Mutating a minibinder against chemotaxis protein CheW

The target is chemotaxis protein CheW from Methanosarcinaceae.

Target sequence: MEDVSISGNGPTDELLQMVVFQLGGEEFGVEIMKVQEIIRMPEITQIPQSPEFVEGVINLRGRIIVVINLDKRFNLTSKEIDSNSRIIVVEIGENVVGMIVDSVNEVLRIPKSSVDPAPELVTSTISREYITGVGKIDDRLLILLDLAKVMNKKEVAEIANLA

Starting binder: RRRFYSPAEAAAPRAAAEFLRFLEQGGTKFNLPEYIHDDDDGTYRAIILAARIPEGKRREYRELLRQ

Structure prediction before any mutation:
């Protein structure tokens, strides 16, 4: 029996609009308002001496953008970049950072009331400071992230100086 | 007045209009188009920008997309 808990929650239950992406076999969501862009994989220029989770830099319309591999940042099993891979671009402080994900397929709208605290199993794998909660829709569980917290401003600045 | 659009540019305004219509209809799942050729990035950007349009301004924005 499918559990559809979306519409019908009343006019005061604000909906989250999330970009849903896959990473390491799991489904994740990020608020679409926090996303600057979603782009296909361009050629990425590696940065010598950068941390392992840093894939490199790209030129996005004249701006140099640091690109990281979220699989490696989260210590998940790394998947080869393929034609489904995308970069989700977010703003962190005054910098813009790209984050490689396995795929981006849809926008979902779920009630804020359907968001629960992340279970300990999830937070033991991915740092709880990145996780804003888990969303439930039908038989799906989405790990909700604040991508702006995946890197702090100091990390972004240090990596930008290497580029 | 209508703007001149290349085929790729026409896809981006169309995707934004479809997304806005999806929001107006109270939809819950919007599949991101993968087969809109030549400029997937522009199409995604148009949808992301449309998501920022306040509910009360969506009709005005859709009318601008038609021009």
């Amino acid at each position: 029996m499918e559990d559809v808990s979306i519409s019908g929650n009343g006019p005061t239950d604000e909906l989250l609009q999330m970009v849903v992406f896959q990473l390491g076999g799991e489904e994740f969501g990020v608020e679409i308002m926090k996303v600057q862009e979603i782009i296909r994989m361009p050629e990425i220029t590696q940065i010598p001496q950068s941390p392992e989770f840093v894939e490199g830099v790209i030129n996005l319309r004249g701006r140099i953008i640091v690109v990281i591999n979220l699989d490696k940042r989260f210590n998940l099993t790394s998947k080869e970049i393929d034609s489904n891979s995308r970069i989700i671009v977010v703003e962190i402080g005054e910098n813009v950072v790209g984050m490689i994900v396995d795929s981006v397929n849809e926008v979902l709208r779920i009630p804020k009331s359907s968001v629960d605290p992340a279970p300990e199993l999830v937070t033991s794998t991915i740092s709880r400071e990145y996780i804003t909660g888990v969303g439930k829709i039908d038989d799906r569980l989405l790990i909700l992230l604040d991508l702006a917290k995946v890197m702090n401003k100091k990390e972004v600045a240090e990596i930008a100086n290497l580029a | 007045r209508r703007r001149f659009y290349s085929p790729a540019e026409a896809a981006a305004p169309r995707a934004a209009a479809e997304f806005l219509r999806f929001l107006e209809q109270g939809g819950t799942k919007f599949n991101l188009p993968e087969y809109i050729h030549d400029d997937d990035d522009g199409t995604y950007r148009a949808i992301i920008l449309a998501a920022r349009i306040p509910e009360g301004k969506r009709r005005e924005y859709r009318e601008l997309l038609r021009q």

Every structure here is computed, and every verdict on binding is a prediction drawn from those models, not a measurement.

Step 1. Is binder Phe30 to Trp an upgrade over the starting design? Result: No, it's a predicted downgrade. Phe30 sits in the binder's first strand and pairs backbone to backbone with target Val107. The mutant has no reliable docked model, so the cause is unclear, though a larger ring may disturb that pairing.

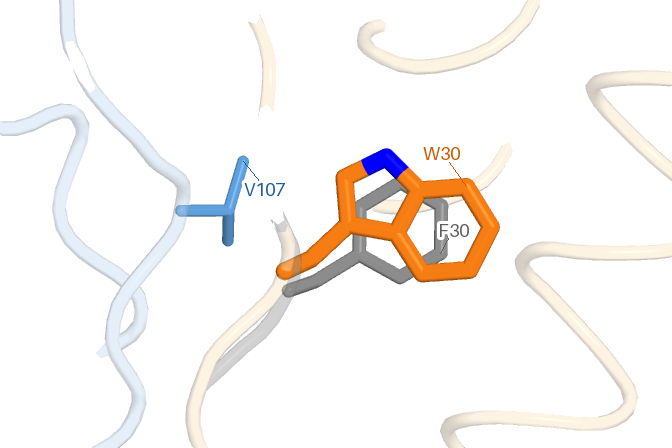
Phe30 to Trp beside target Val107, with the old side chain gray, the new one orange and target residues blue. Only one of the repeated predictions is pictured each time, with dashes for its possible hydrogen bonds; a bond that most other predictions lack is treated as absent in the text.

Step 2. Do binder Leu32 to His and Arg52 to Met cost us anything? Result: Yes, predicted binding falls sharply. Loop residue Leu32 lies against target Asn105, Glu106 and Val107, while Arg52, in the second helix, hydrogen-bonds to the backbone of target Met33 and Val35. The double mutant cannot be placed with confidence, and either mutation could be responsible.

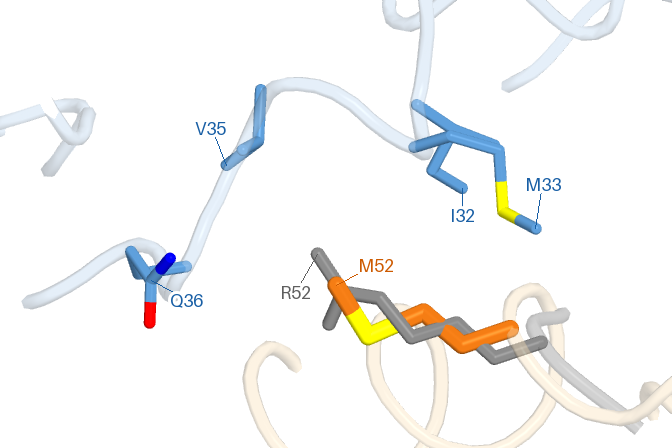
Arg52 to Met, with target Ile32, Met33, Val35 and Gln36.

Step 3. Binder Lys29 to Ser: keep, cut, or indifferent? Result: Keep; predicted binding improves. On the first strand, Lys29 rests against target Glu106 and Leu108 and forms a salt bridge with Glu106, but also brings its positive charge near target Arg140. Serine hydrogen-bonds to Glu106, probably preserving a useful link without the repulsion. This becomes the running best.

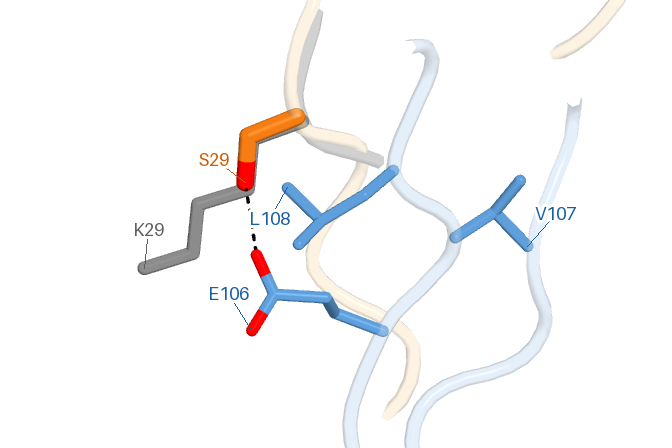
Lys29 to Ser, with target Glu106, Val107 and Leu108.

Step 4. Does binder Ile36 to Ser reduce binding? Result: Yes, the model says it does. This loop isoleucine has no consistent target contact, and serine only grazes target Arg40. Binder Pro33 also loses its contact with target Asn105, suggesting that isoleucine helps shape the loop.

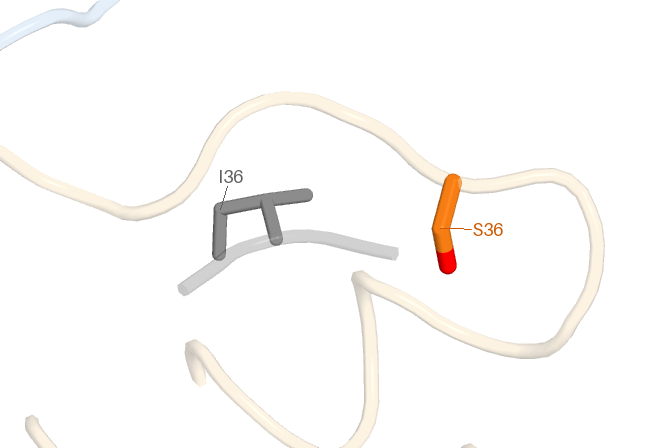
Ile36 to Ser, with the old binder laid onto the new pose and no target residue near enough to draw.

Step 5. Is binding lost with binder Phe22 to Trp and Thr28 to Asp? Result: Yes, the predicted decline is steep. In the first helix, Trp22 keeps phenylalanine's contact with target Arg109 and adds Val107, while loop residue 28 keeps its backbone pairing with Arg109. Nearby, binder Gly27 loses its backbone hydrogen bond to Arg109, and binder Leu23 trades packing on that arginine for a backbone bond, also reaching target Gln17. This reshuffle does not readily explain so large a drop.

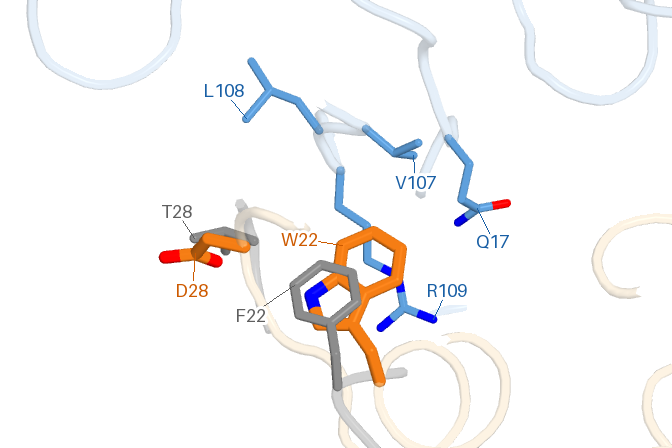
Phe22 to Trp and Thr28 to Asp, with target Gln17, Val107, Leu108 and Arg109.

Step 6. Are binder Pro33 to Asn and Ala51 to Asp an upgrade over the running best? Result: No, they're a modeled downgrade. Loop residue Pro33 sits against target Asn105, whereas asparagine only brushes Val104 and Asn105. In the second helix, Asp51 exchanges alanine's contact with target Ile32 for a hydrogen bond to target Gln17. Binder Asp40 also leaves target Arg40. A looser loop or a charge beside hydrophobic Ile32 could each be to blame.

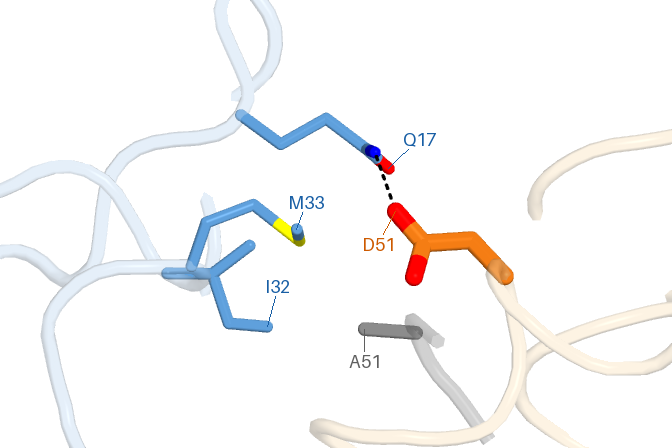
Ala51 to Asp, with target Gln17, Ile32 and Met33.

Step 7. Does binder Phe30 to Ile cost us anything? Result: Yes, a great deal of predicted binding. No trustworthy pose emerges to show whether the backbone pairing with target Val107 survives. Since tryptophan also loses, phenylalanine's particular size and shape may be what supports this strand.

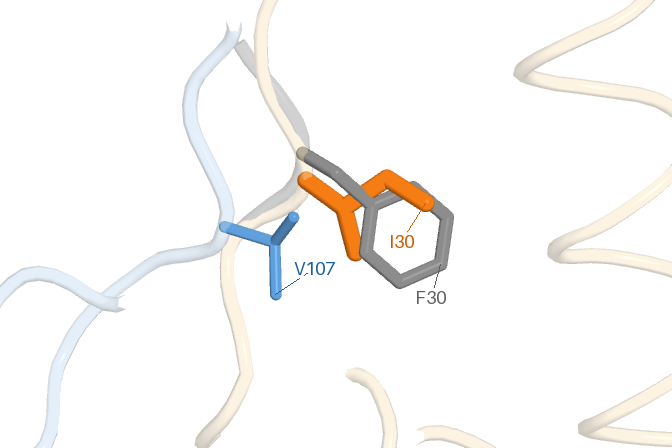
Phe30 to Ile, next to target Val107.

Step 8. What's the call on binder Arg52 to Phe? Result: Cut; computed binding worsens. The ring still lies against target Met33, but arginine's hydrogen bonds to the backbone of Met33 and Val35 disappear. Phenylalanine has no side-chain donor to offer backbone carbonyls, which likely explains the loss.

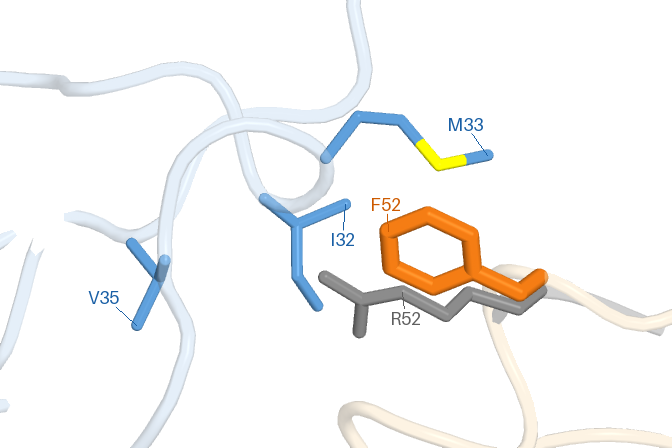
Arg52 to Phe, with target Ile32, Met33 and Val35.

Step 9. Does binder Ile36 to Leu reduce binding? Result: Yes, a reduction is predicted. Leucine makes only glancing contact with target Arg86. Binder Asp39 gains a backbone hydrogen bond to target Arg40 as binder Asp40 loses touch with it. Serine and leucine both lack isoleucine's branch near the backbone, which may help set the loop's shape.

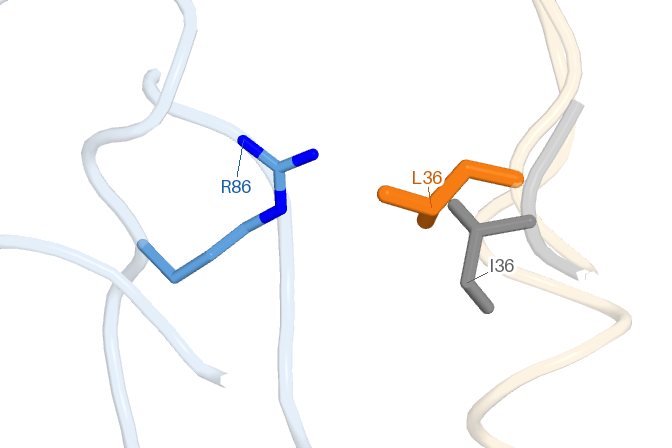
Ile36 to Leu, near target Arg86.

Step 10. Is binding lost with binder Ser29 to His and Asp41 to Tyr? Result: Yes, heavily, according to the model. His29 leans on target Leu108 and Ile137 but gives up the hydrogen bond to Glu106. In the loop, Tyr41 loses aspartate's contact with target Ile39 and its hydrogen bond to the Arg40 backbone. Binder Asp38 gains a salt bridge to that arginine as binder Asp40 lets go. Both mutations remove polar links, so either may contribute.

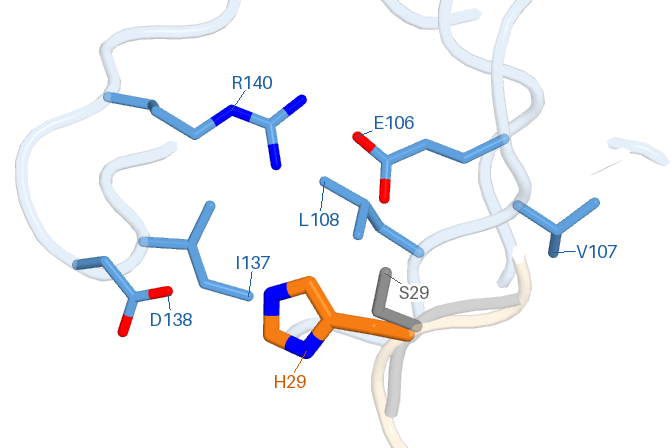
Ser29 to His, with target Glu106, Leu108, Ile137 and Arg140 among the residues drawn.

Step 11. Is binder Arg52 to Trp an upgrade over the running best? Result: No, it's a large predicted downgrade. Tryptophan covers target Met33 and Gln36 but, like phenylalanine, misses the backbone hydrogen bonds to Met33 and Val35. Aromatic surface seems a poor substitute for arginine's long, flexible donor.

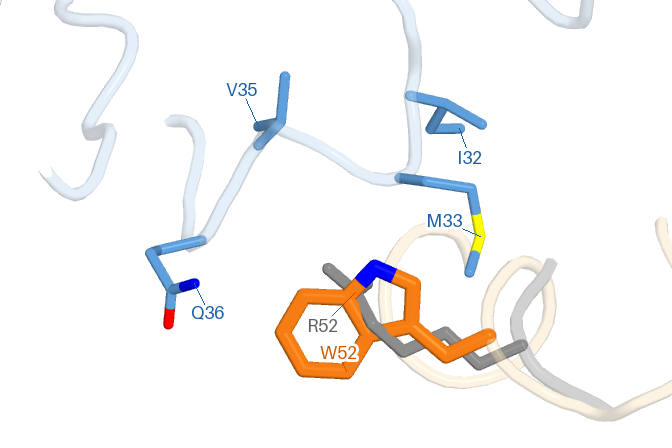
Arg52 to Trp, with target Ile32, Met33, Val35 and Gln36.

Step 12. Does binder Leu23 to Gln cost us anything? Result: Yes, modeled binding drops. This first-helix position stays against target Arg109 and adds a hydrogen bond to target Gln17, while binder Asp40 slips off target Arg40. The local contacts don't explain the loss, though leucine may better suit the arginine's nonpolar stem.

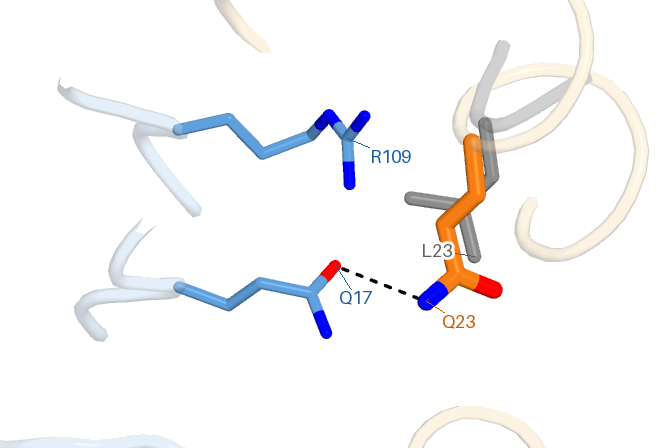
Leu23 to Gln, with target Gln17 and Arg109.

Step 13. Keep, cut, or indifferent on binder Ser29 to Met? Result: Cut; predicted binding worsens greatly. The mutant's placement is too uncertain to read contacts from, but methionine cannot donate serine's hydrogen bond to target Glu106. Taken with lysine and histidine, this suggests a preference for a small polar side chain.

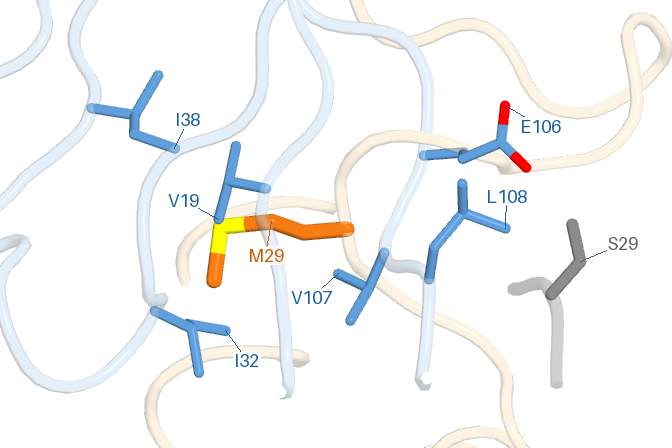
Ser29 to Met laid onto the earlier design's pose, with target Glu106, Val107 and Leu108 among the residues drawn.

Step 14. Do binder Gln25 to Ser and Pro33 to Val reduce binding? Result: Yes, by a wide predicted margin. Gln25, in the first helix, has no lasting target contact, while Pro33 touches target Asn105. No dependable complex emerges. Losing proline's rigidity is a plausible cause, but the mutations are not tested separately.

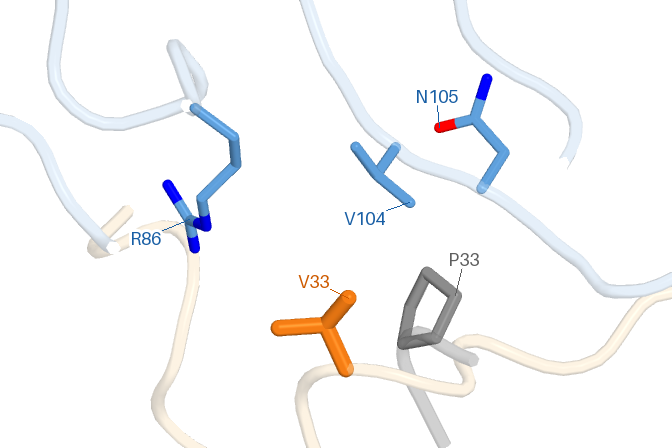
Pro33 to Val laid onto the earlier design's pose, with target Arg86, Val104 and Asn105.

Step 15. Is binding lost with binder Asp39 to Pro and Tyr44 to Thr? Result: No, the model predicts a gain. Loop position 39 makes no regular target contact before or after. In the second helix, Thr44 keeps tyrosine's packing on target Ile38 and adds a hydrogen bond to its backbone. Binder Ile36 now settles against target Ile38 and Ile39, and binder Leu32 shifts its packing from target Asn105 to Val104. Binder Asp40 and Ile48 lose contact with target Arg40 and Ile38, respectively. Threonine may make room for the loop while proline stiffens it, so the credit stays with the pair. Both join Ser29 in the running best.

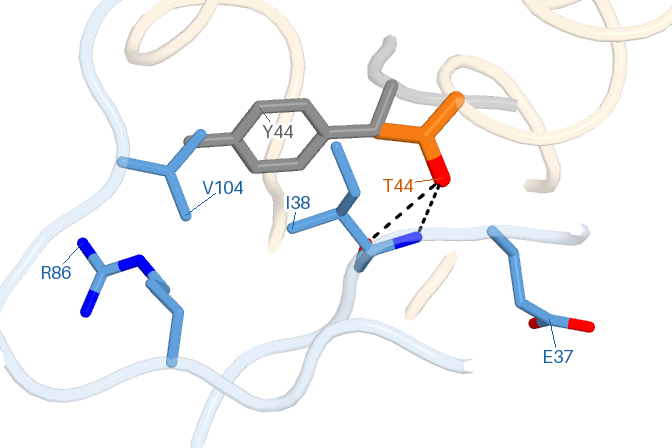
Tyr44 to Thr, with target Glu37, Ile38, Arg86 and Val104.

Step 16. Is binder Thr44 to Leu an upgrade over the running best? Result: No, it's a major downgrade in the model. Leucine still touches target Ile38 but cannot hydrogen-bond to its backbone. Binder Leu32 regains packing on target Asn105, while binder Ile36 loses its hold on target Ile38, Ile39 and Arg40. Threonine's small size and hydroxyl appear to matter for the neighboring loop too.

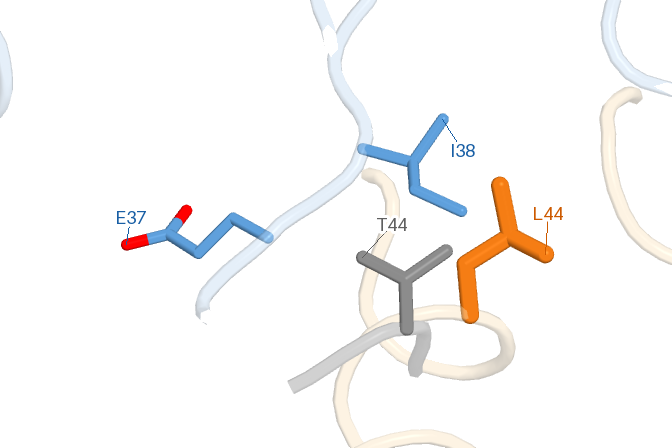
Thr44 to Leu, with target Glu37 and Ile38.

Step 17. Do binder Thr44 to Phe and Ile48 to Val cost us anything? Result: Yes, the expected loss is large. Phe44 lies against target Glu37 and Ile38 without the backbone hydrogen bond. A helical turn away, Ile48 nestles among target Ile32, Val35, Gln36 and Glu37, a patch the shorter valine scarcely reaches. Binder Ile36 also leaves target Arg86. Both the missing bond and the thinner packing could contribute.

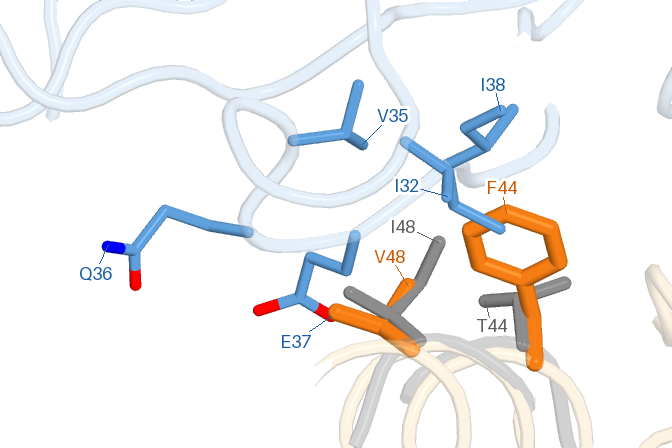
Thr44 to Phe and Ile48 to Val, with target Ile32, Val35, Gln36, Glu37 and Ile38.

Step 18. What's the call on binder Pro33 to Ile and Asp40 to Glu? Result: Cut; predicted binding is far worse. The mutations remove the proline against target Asn105 and lengthen a loop residue whose negative charge already lies near target Glu37. Without a credible pose, their effects cannot be separated.

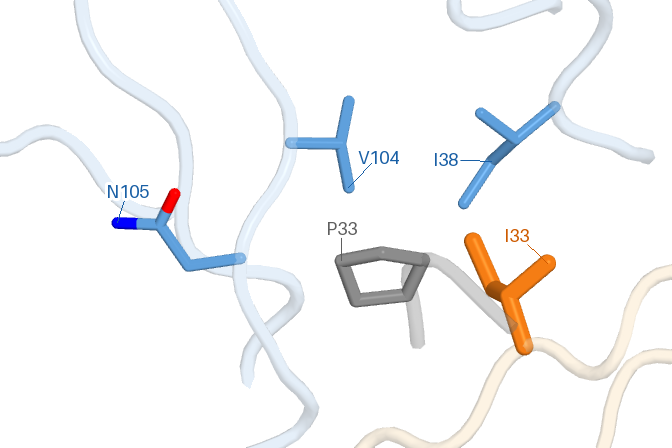
Pro33 to Ile laid onto the earlier design's pose, with target Ile38, Val104 and Asn105.

The best design overall comes from step 15 and carries Lys29 to Ser, Asp39 to Pro and Tyr44 to Thr. Its interface is confidently modeled, and its predicted binding is far better than the start's.

Final binder: RRRFYSPAEAAAPRAAAEFLRFLEQGGTSFNLPEYIHDPDDGTTRAIILAARIPEGKRREYRELLRQ

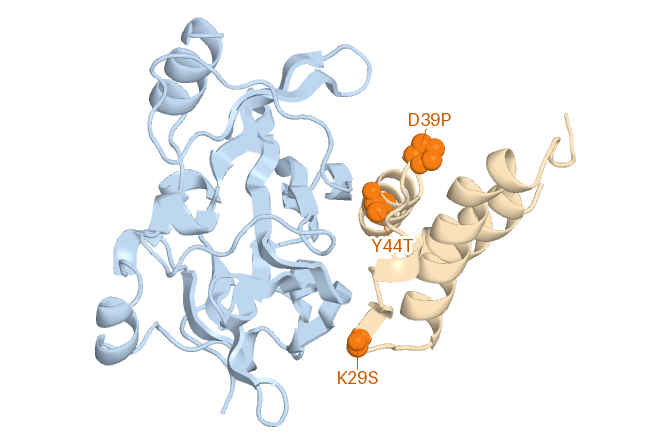
The final complex, with the target pale blue, the binder pale orange and side chains that differ from the start as orange spheres.

So what does CheW want? The predictions favor a binder that pairs its backbone with the target strand at Asn105, Val107 and Arg109, using binder Leu32, Phe30 and Thr28. They favor phenylalanine at 30 and a small hydrogen-bond donor at 29, facing target Glu106. Hydrophobic binder residues Phe19, Phe22 and Leu23 cover target Val107 and Arg109.

Along target Ile32 to Arg40, the models favor a small hydroxyl at binder position 44 and arginine at 52, both bonding to the target's backbone, plus isoleucine at 36 against target Ile38 and Ile39. Binder Arg45 supplies a salt bridge to target Glu37. Pro33, Ile48 and Ala51 look worth keeping, and Pro39 comes with the favorable pair, though none of these is tested alone.

The predictions argue against long side chains at binder position 29, larger hydrophobic ones at 44, aromatic rings at 52, and generally any trade of a hydrogen bond to CheW's backbone for extra bulk.